Mutational analysis of a nanobody designed against a HAD domain-containing protein

The target is a HAD domain-containing protein from Betaproteobacteria, with the sequence: MAIINARDLVLFTDFDGVLHPADEPALDSAGRLLANERLFAWLPILVGILERYPEVRIVVSSDWRRLLDDENLRQVLGPLGSRFAGIVETWGASRADEILAEVRRRKLTHWLAVDDHPSVLAASRLDTRFIPCPPDAGLSAPAVQAMLRKRLTEILEAVIRSSDNYPKADNSV

The starting nanobody, numbered sequentially along its chain, is: QVQLVESGGGLVQVGGSLRLSCVVSGSVYILLNIGWYRQAPGKRREMVADIDLFGSANYAGSVKGRFTISRDNAKKTSYLQMNNVKPEDTGVYYCRLIFLGTYWGQGTQVTVSS

Structure prediction before any mutation:
């Protein structure tokens, strides 16, 4: 189902601390989601950023993937639902490890991850494909938006250069 | 512009059943929390039922076991199945949506007759 072409970029997308503040989801004593007008408040920012990049596919790395099935995850992504390419299915010691394992499992060449998890912050110091978010600002932070736009542009340009160099062999790259 | 339109209200006999619908339209792509409130004449508007994004429902004690809330995300619709209705269920039933703000419908009248 989730076909990812060689020119596509996978954006591993966290929810809490990325699309809304990390502490905004709250549950009552019976485990039900409390009414919260701020959940997914920053999704329109991601919609705007990705408007110029039809190649971007979304793989959900959020813990919400354990609460919602694929169809419901596609729906909560709103206008980005058509980009949905599955969930992180691999297990690891940390969020960053799980993402790297998923990269290996899918044999991904082009990817980024937006995430507020401390292991992503740590990994970002050695690997610029990890884009850490401040948990209280997420995608609303101008620095995060600027970095995401920069990384998307850099990867797209590299994909174009690779295709131009090997036109007959590029049906797969 | 977000709009909520309730339907399905009317006259129902004590012990009978009625199904209310709330259709959400406009620039809404997530029904974070959708629910039903009611207001009897001279009373404050009170919660009847709501259902969160995860499908988990909450009910007022006075309707638990008799009413069932559900949602259809693809149709942007919530349903309230009212069974074994009582005279105290009489009132105007309002749909409420949480999505980047709080929105209310115009209401639909439910009247329970003996």

All structures and outcomes described here are computational predictions, and none has been tested by experiment.

The N33→I, L53→I, F99→Y, L100→A mutant is predicted to grip the target far more tightly than the starting design. The starting nanobody has no reliable pose, whereas the mutant engages the target with all three binding loops. I33 in CDR1 rests on target L33, and I53 in CDR2 on target L68 and N72. In CDR3, Y99 lies against target F40 and V76 and hydrogen-bonds to the backbone of V76 and G78, while A100 touches target F40 and forms a backbone-to-backbone hydrogen bond with L39. Nonpolar packing anchored by backbone bonds plausibly explains the gain, although no single mutation can be credited. All four are carried forward.

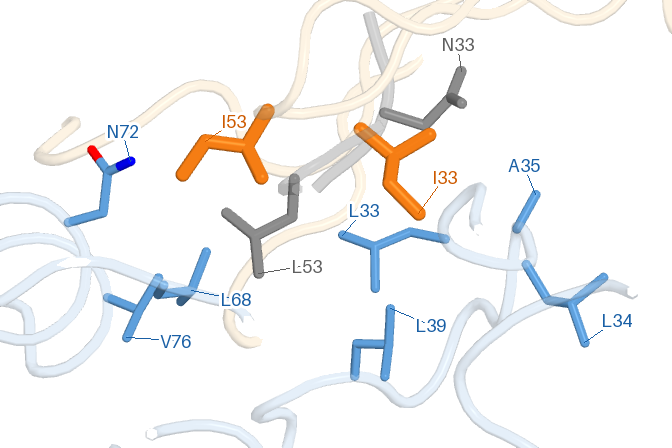
L53→I and N33→I near target L33, A35, L68 and N72, with old side chains gray, new ones orange and target residues blue. Only one of the repeated predictions is pictured each time, with dashes for its possible hydrogen bonds; a bond that most other predictions lack is treated as absent in the text.

Predicted affinity for the CDR1 mutant L32→I goes down. The leucine reaches target L33, L39 and F40, but the isoleucine keeps only F40. Elsewhere, binder Y99 gains target L43 and binder I53 loses target N72. Isoleucine branches closer to the backbone, which probably suits this hydrophobic patch less well, and L32 is retained.

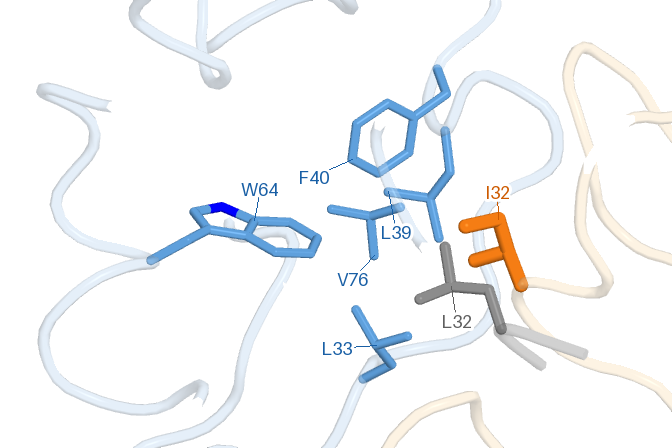
L32→I with target L33, L39, F40, W64 and V76.

For T102→V in CDR3, the model indicates improved binding. The threonine hydrogen-bonds to the backbone of target E37, whereas the similarly shaped valine packs against that residue. Nonpolar contact appears to be worth more here than a hydrogen bond for which water can compete. This mutant becomes the best design so far.

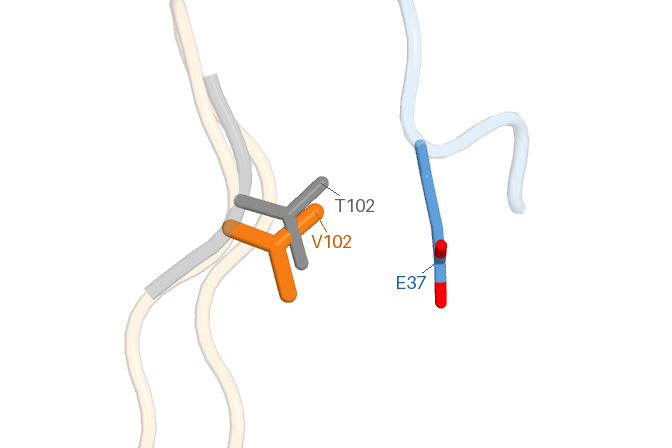
T102→V beside target E37.

I98→L in CDR3 leaves the nanobody about as good a binder in the prediction. The isoleucine lies along target loop residues A35, N36 and E37. Leucine keeps A35 and E37 but not N36, and binder I33 loses its own contact with A35. Either aliphatic shape seems to cover the loop adequately, and I98 stays.

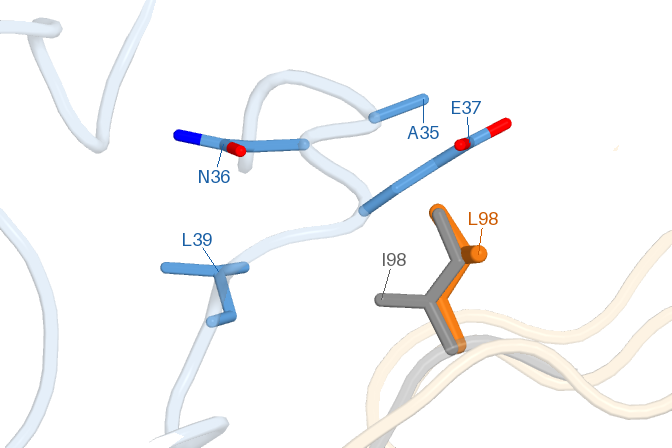
I98→L with target A35, N36, E37 and L39.

The I98→Q mutant is computed to be a much weaker binder than the best design so far. Glutamine still touches target N36 and E37 and adds a hydrogen bond to the N36 backbone, but gives up A35. Given that leucine is tolerated, the likely cost is placing a polar amide where hydrocarbon covered the loop. The mutation is discarded.

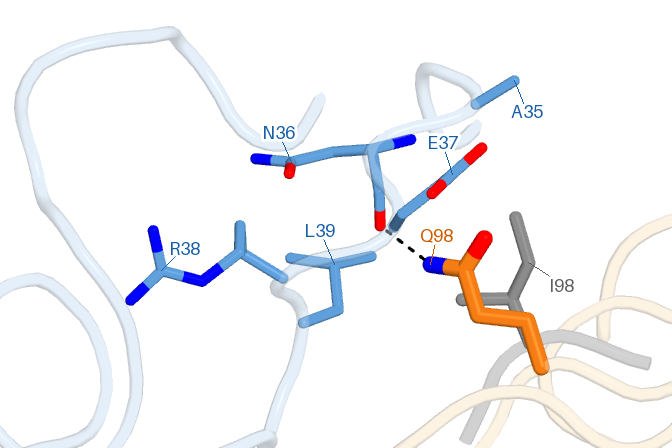
I98→Q beside the target stretch from A35 to L39.

The modelled grip of the CDR2 mutant F54→V, A57→T is tighter than before. F54 spans target L33, L67 and L68, while the smaller valine meets only L67. A57 grazes target R32, threonine makes no persistent contact, and binder D52 loses a hydrogen bond to the backbone of target L33. These losses do not explain the improvement, nor can the two mutations be separated. Both enter the best design so far.

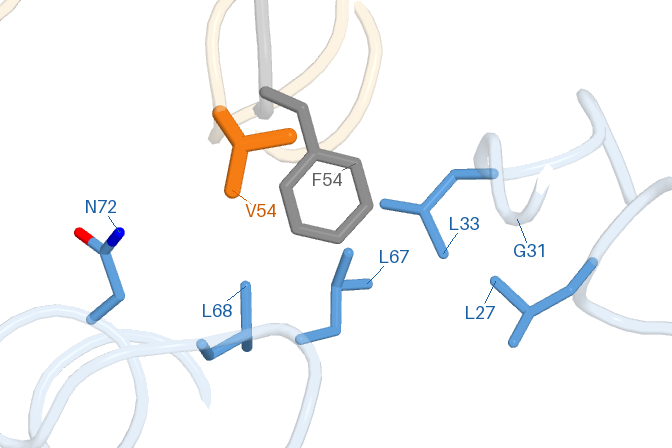
F54→V with target L33, L67, L68 and N72.

Predicted affinity for L32→I, made on this updated background, falls sharply. Here the leucine contacts target L33, L39, F40 and W64. Isoleucine holds only F40 and picks up V76, which binder Y99 no longer packs against. Since the two side chains have the same size and similar hydrophobicity, shape is again the probable cause, and leucine is kept.

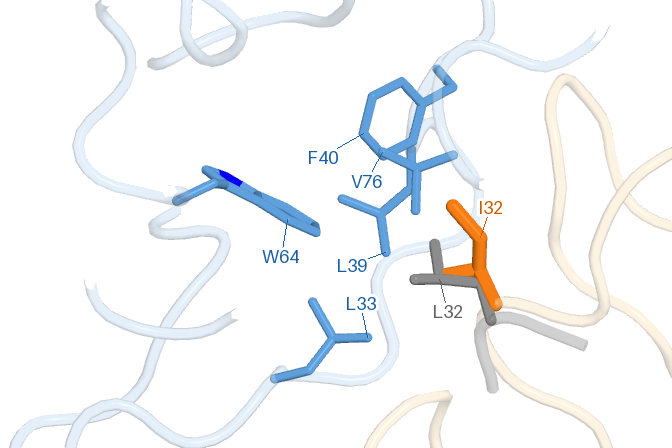
L32→I among target L33, L39, F40, W64 and V76.

The model reports severely impaired binding for I53→R. The isoleucine sits against N72 in a target helix, and with arginine the nanobody has no dependable pose. A long, charged side chain may be hard to accommodate beside the nearby target leucines, though there are no new contacts to confirm this. I53 remains.

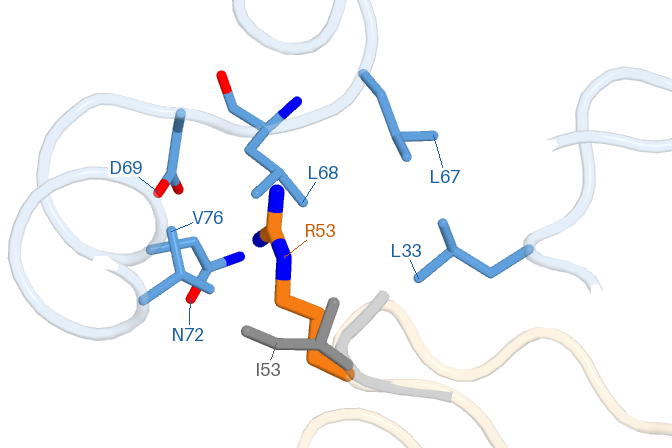
I53→R, overlaid on the earlier design's pose, with target L33, L67, L68, D69, N72 and V76.

Together, Y29→F, R96→F, G101→A and V102→T are expected to leave a far weaker binder. In CDR1, F29 lies on target G78 and P79 as the tyrosine does. In CDR3, however, replacing R96 removes a salt bridge to target E37, and the phenylalanine finds no stable partner. T102 only brushes E37, A101 keeps glycine's faint contact with E37 but not with L39, and binder A100 loses target F40. A weakened hold around E37 is a plausible cause, although the individual effects are unresolved. None is adopted.

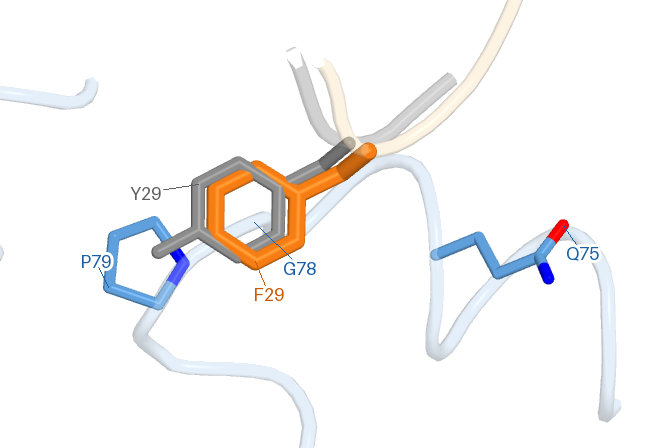
Y29→F with target Q75, G78 and P79.

The D52→N, Y99→F mutant is predicted to bind much more weakly than the best design so far. N52 in CDR2 touches target L33 just as the aspartate does. F99 keeps target V76 but loses F40 and, lacking the hydroxyl, the hydrogen bonds to the V76 and G78 backbone. This suggests that the hydroxyl anchors the ring at the end of the target helix, though the lost charge at binder position 52 may also matter. Both mutations are rejected.

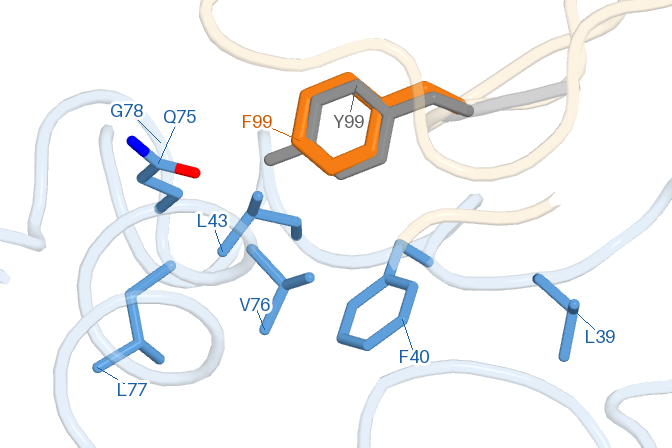
Y99→F with target F40, L43, V76 and G78.

The computed grip of the CDR1 mutant I30→V is tighter than that of the best design so far. Both side chains rest on Q75 and V76 in the target helix, so the contacts offer no explanation. The shorter valine may simply fit more comfortably, and it is carried forward.

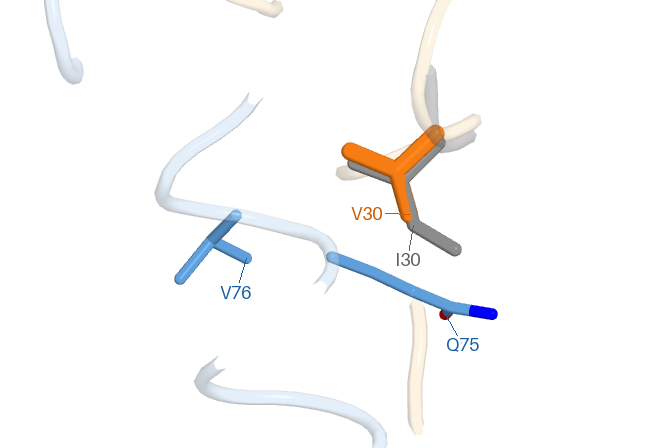
I30→V against target Q75 and V76.

Predicted affinity for the L32→I, S56→Y, R96→M, V102→Y mutant drops steeply. The original residues supply packing on target L33, L39 and F40 (L32), a hydrogen bond to target R32 (S56), and the salt bridge and packing at target E37 (R96 and V102). With these replaced, the model cannot place the nanobody with confidence. L32→I is unfavorable by itself and probably contributes, but the share of the others is unknown. The set is dropped.

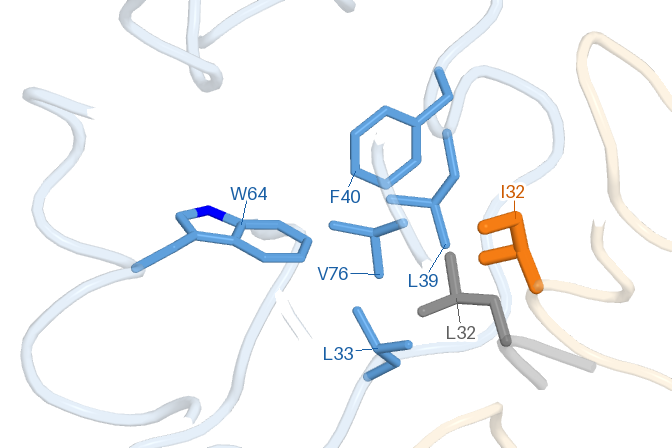
L32→I with target L33, L39, F40, W64 and V76 around it.

For I33→M with I98→S, the model gives strongly impaired binding. Methionine preserves the contacts of I33 with target L33 and A35. Serine exchanges the packing of I98 along target A35, N36 and E37 for a hydrogen bond to the N36 backbone. The resemblance to glutamine points to position 98, although the methionine is not tested alone. Both isoleucines stay.

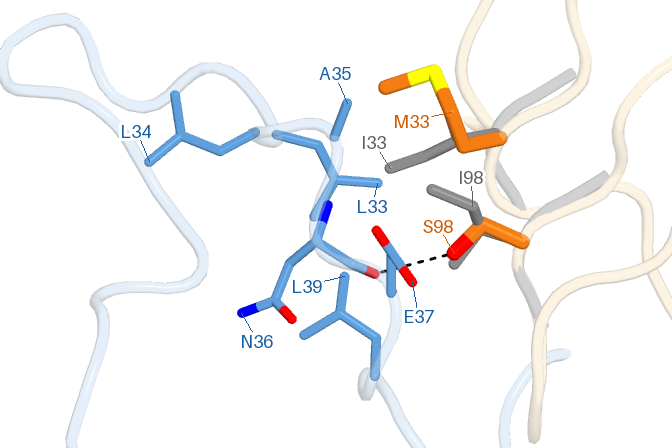
I33→M and I98→S along the target loop from L33 to L39.

S56→N, I98→V, A100→G and V102→T jointly leave a weaker binder in the model. N56 touches target R32 without the serine's hydrogen bond, and V98 contacts target E37 and L39 but not A35 or N36. G100 keeps the backbone bond to target L39 but, having no side chain, loses F40. T102 returns to hydrogen bonding with the E37 backbone, reversing an earlier gain. Several modest losses probably add up, and the mutant is not kept.

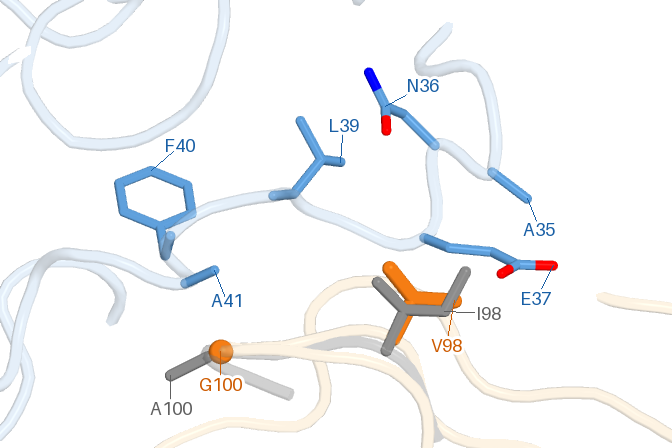
I98→V and A100→G with target A35, N36, E37, L39 and F40.

The Y29→H, I33→M, I53→F, S56→W mutant is predicted to be a weaker binder than the best design so far. H29 still lies on target G78 and P79, and M33 on target L33 and A35. F53 extends from target N72 to V76, which binder V30 loses, and W56 packs against target R32 in place of the hydrogen bond. Binder Y99 and A100 gain target L43 and P44, respectively. The added bulk may shift the fit more than the new contacts repay, and these mutations are set aside.

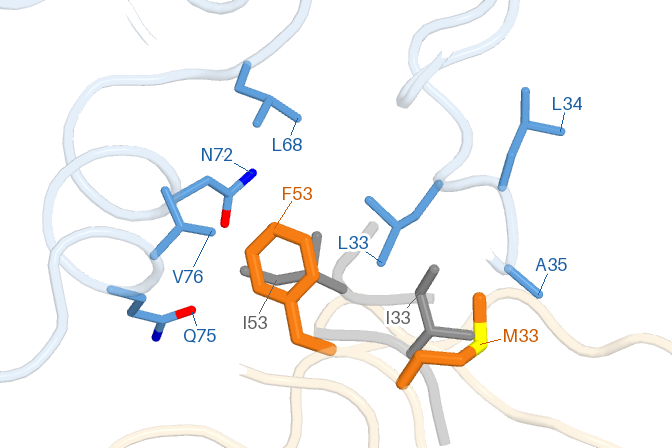
I53→F and I33→M with target L33, A35, N72 and V76.

The predicted grip of the D52→S, S56→N, R96→L, Y99→N mutant is far looser than before. The replaced residues contact target L33 (D52), R32 (S56), E37 (R96), and F40, V76 and G78 (Y99), and the mutant has no trustworthy pose. Removing the salt bridge and the tyrosine anchor together is a likely reason, though neither is isolated. The best design so far is unchanged.

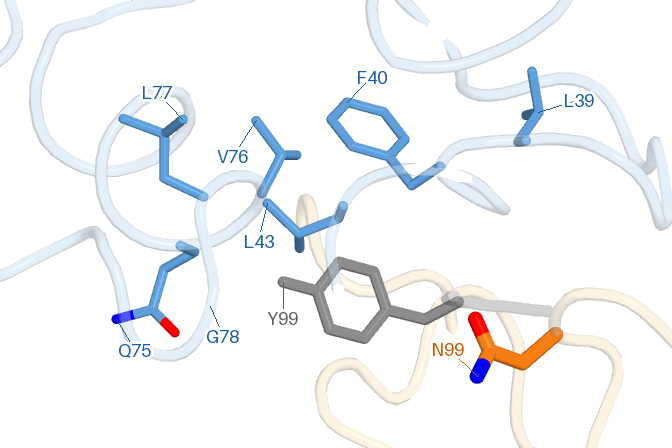
Y99→N with target L39, F40, L43, V76 and G78.

The best design overall carries I30→V, N33→I, L53→I, F54→V, A57→T, F99→Y, L100→A and T102→V. It has a confidently modelled interface and is predicted to bind far better than the starting nanobody. Its sequence is: QVQLVESGGGLVQVGGSLRLSCVVSGSVYVLLIIGWYRQAPGKRREMVADIDIVGSTNYAGSVKGRFTISRDNAKKTSYLQMNNVKPEDTGVYYCRLIYAGVYWGQGTQVTVSS

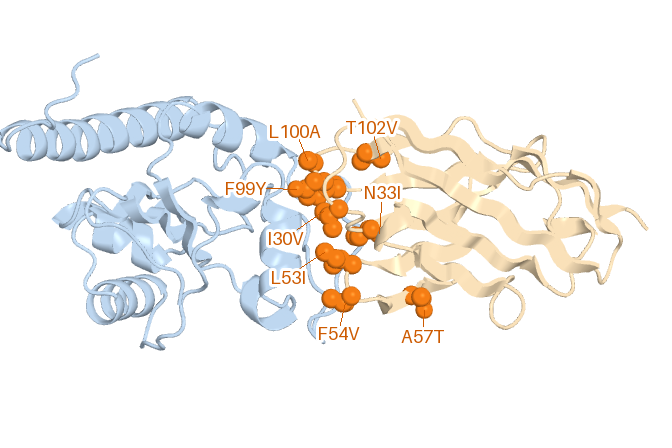
The final complex, with the target pale blue, the binder pale orange and side chains that differ from the start as orange spheres.

The predictions favor a binder that covers the target's R32 to F40 loop and its N72 to P79 stretch with closely fitted, mostly nonpolar side chains. On the loop, the clearest preferences are leucine at binder position 32, isoleucine or leucine at 98, and valine over threonine at 102, with I33 adding cover on target L33 and A35. On the other stretch they favor valine over isoleucine at binder position 30, with I53 on target N72 and Y29 on target G78 and P79. Binder Y99 links the two surfaces, its ring on F40 and V76 and its hydroxyl apparently bonded to the backbone.

Binder Y99, R96 (paired with target E37), S56 (bonded to target R32), A100 (bonded to the L39 backbone) and D52 (on target L33) all appear worth keeping, although each is changed only alongside other residues. The predictions argue against isoleucine at binder position 32, arginine at 53 and polar side chains at 98, even those that add a hydrogen bond.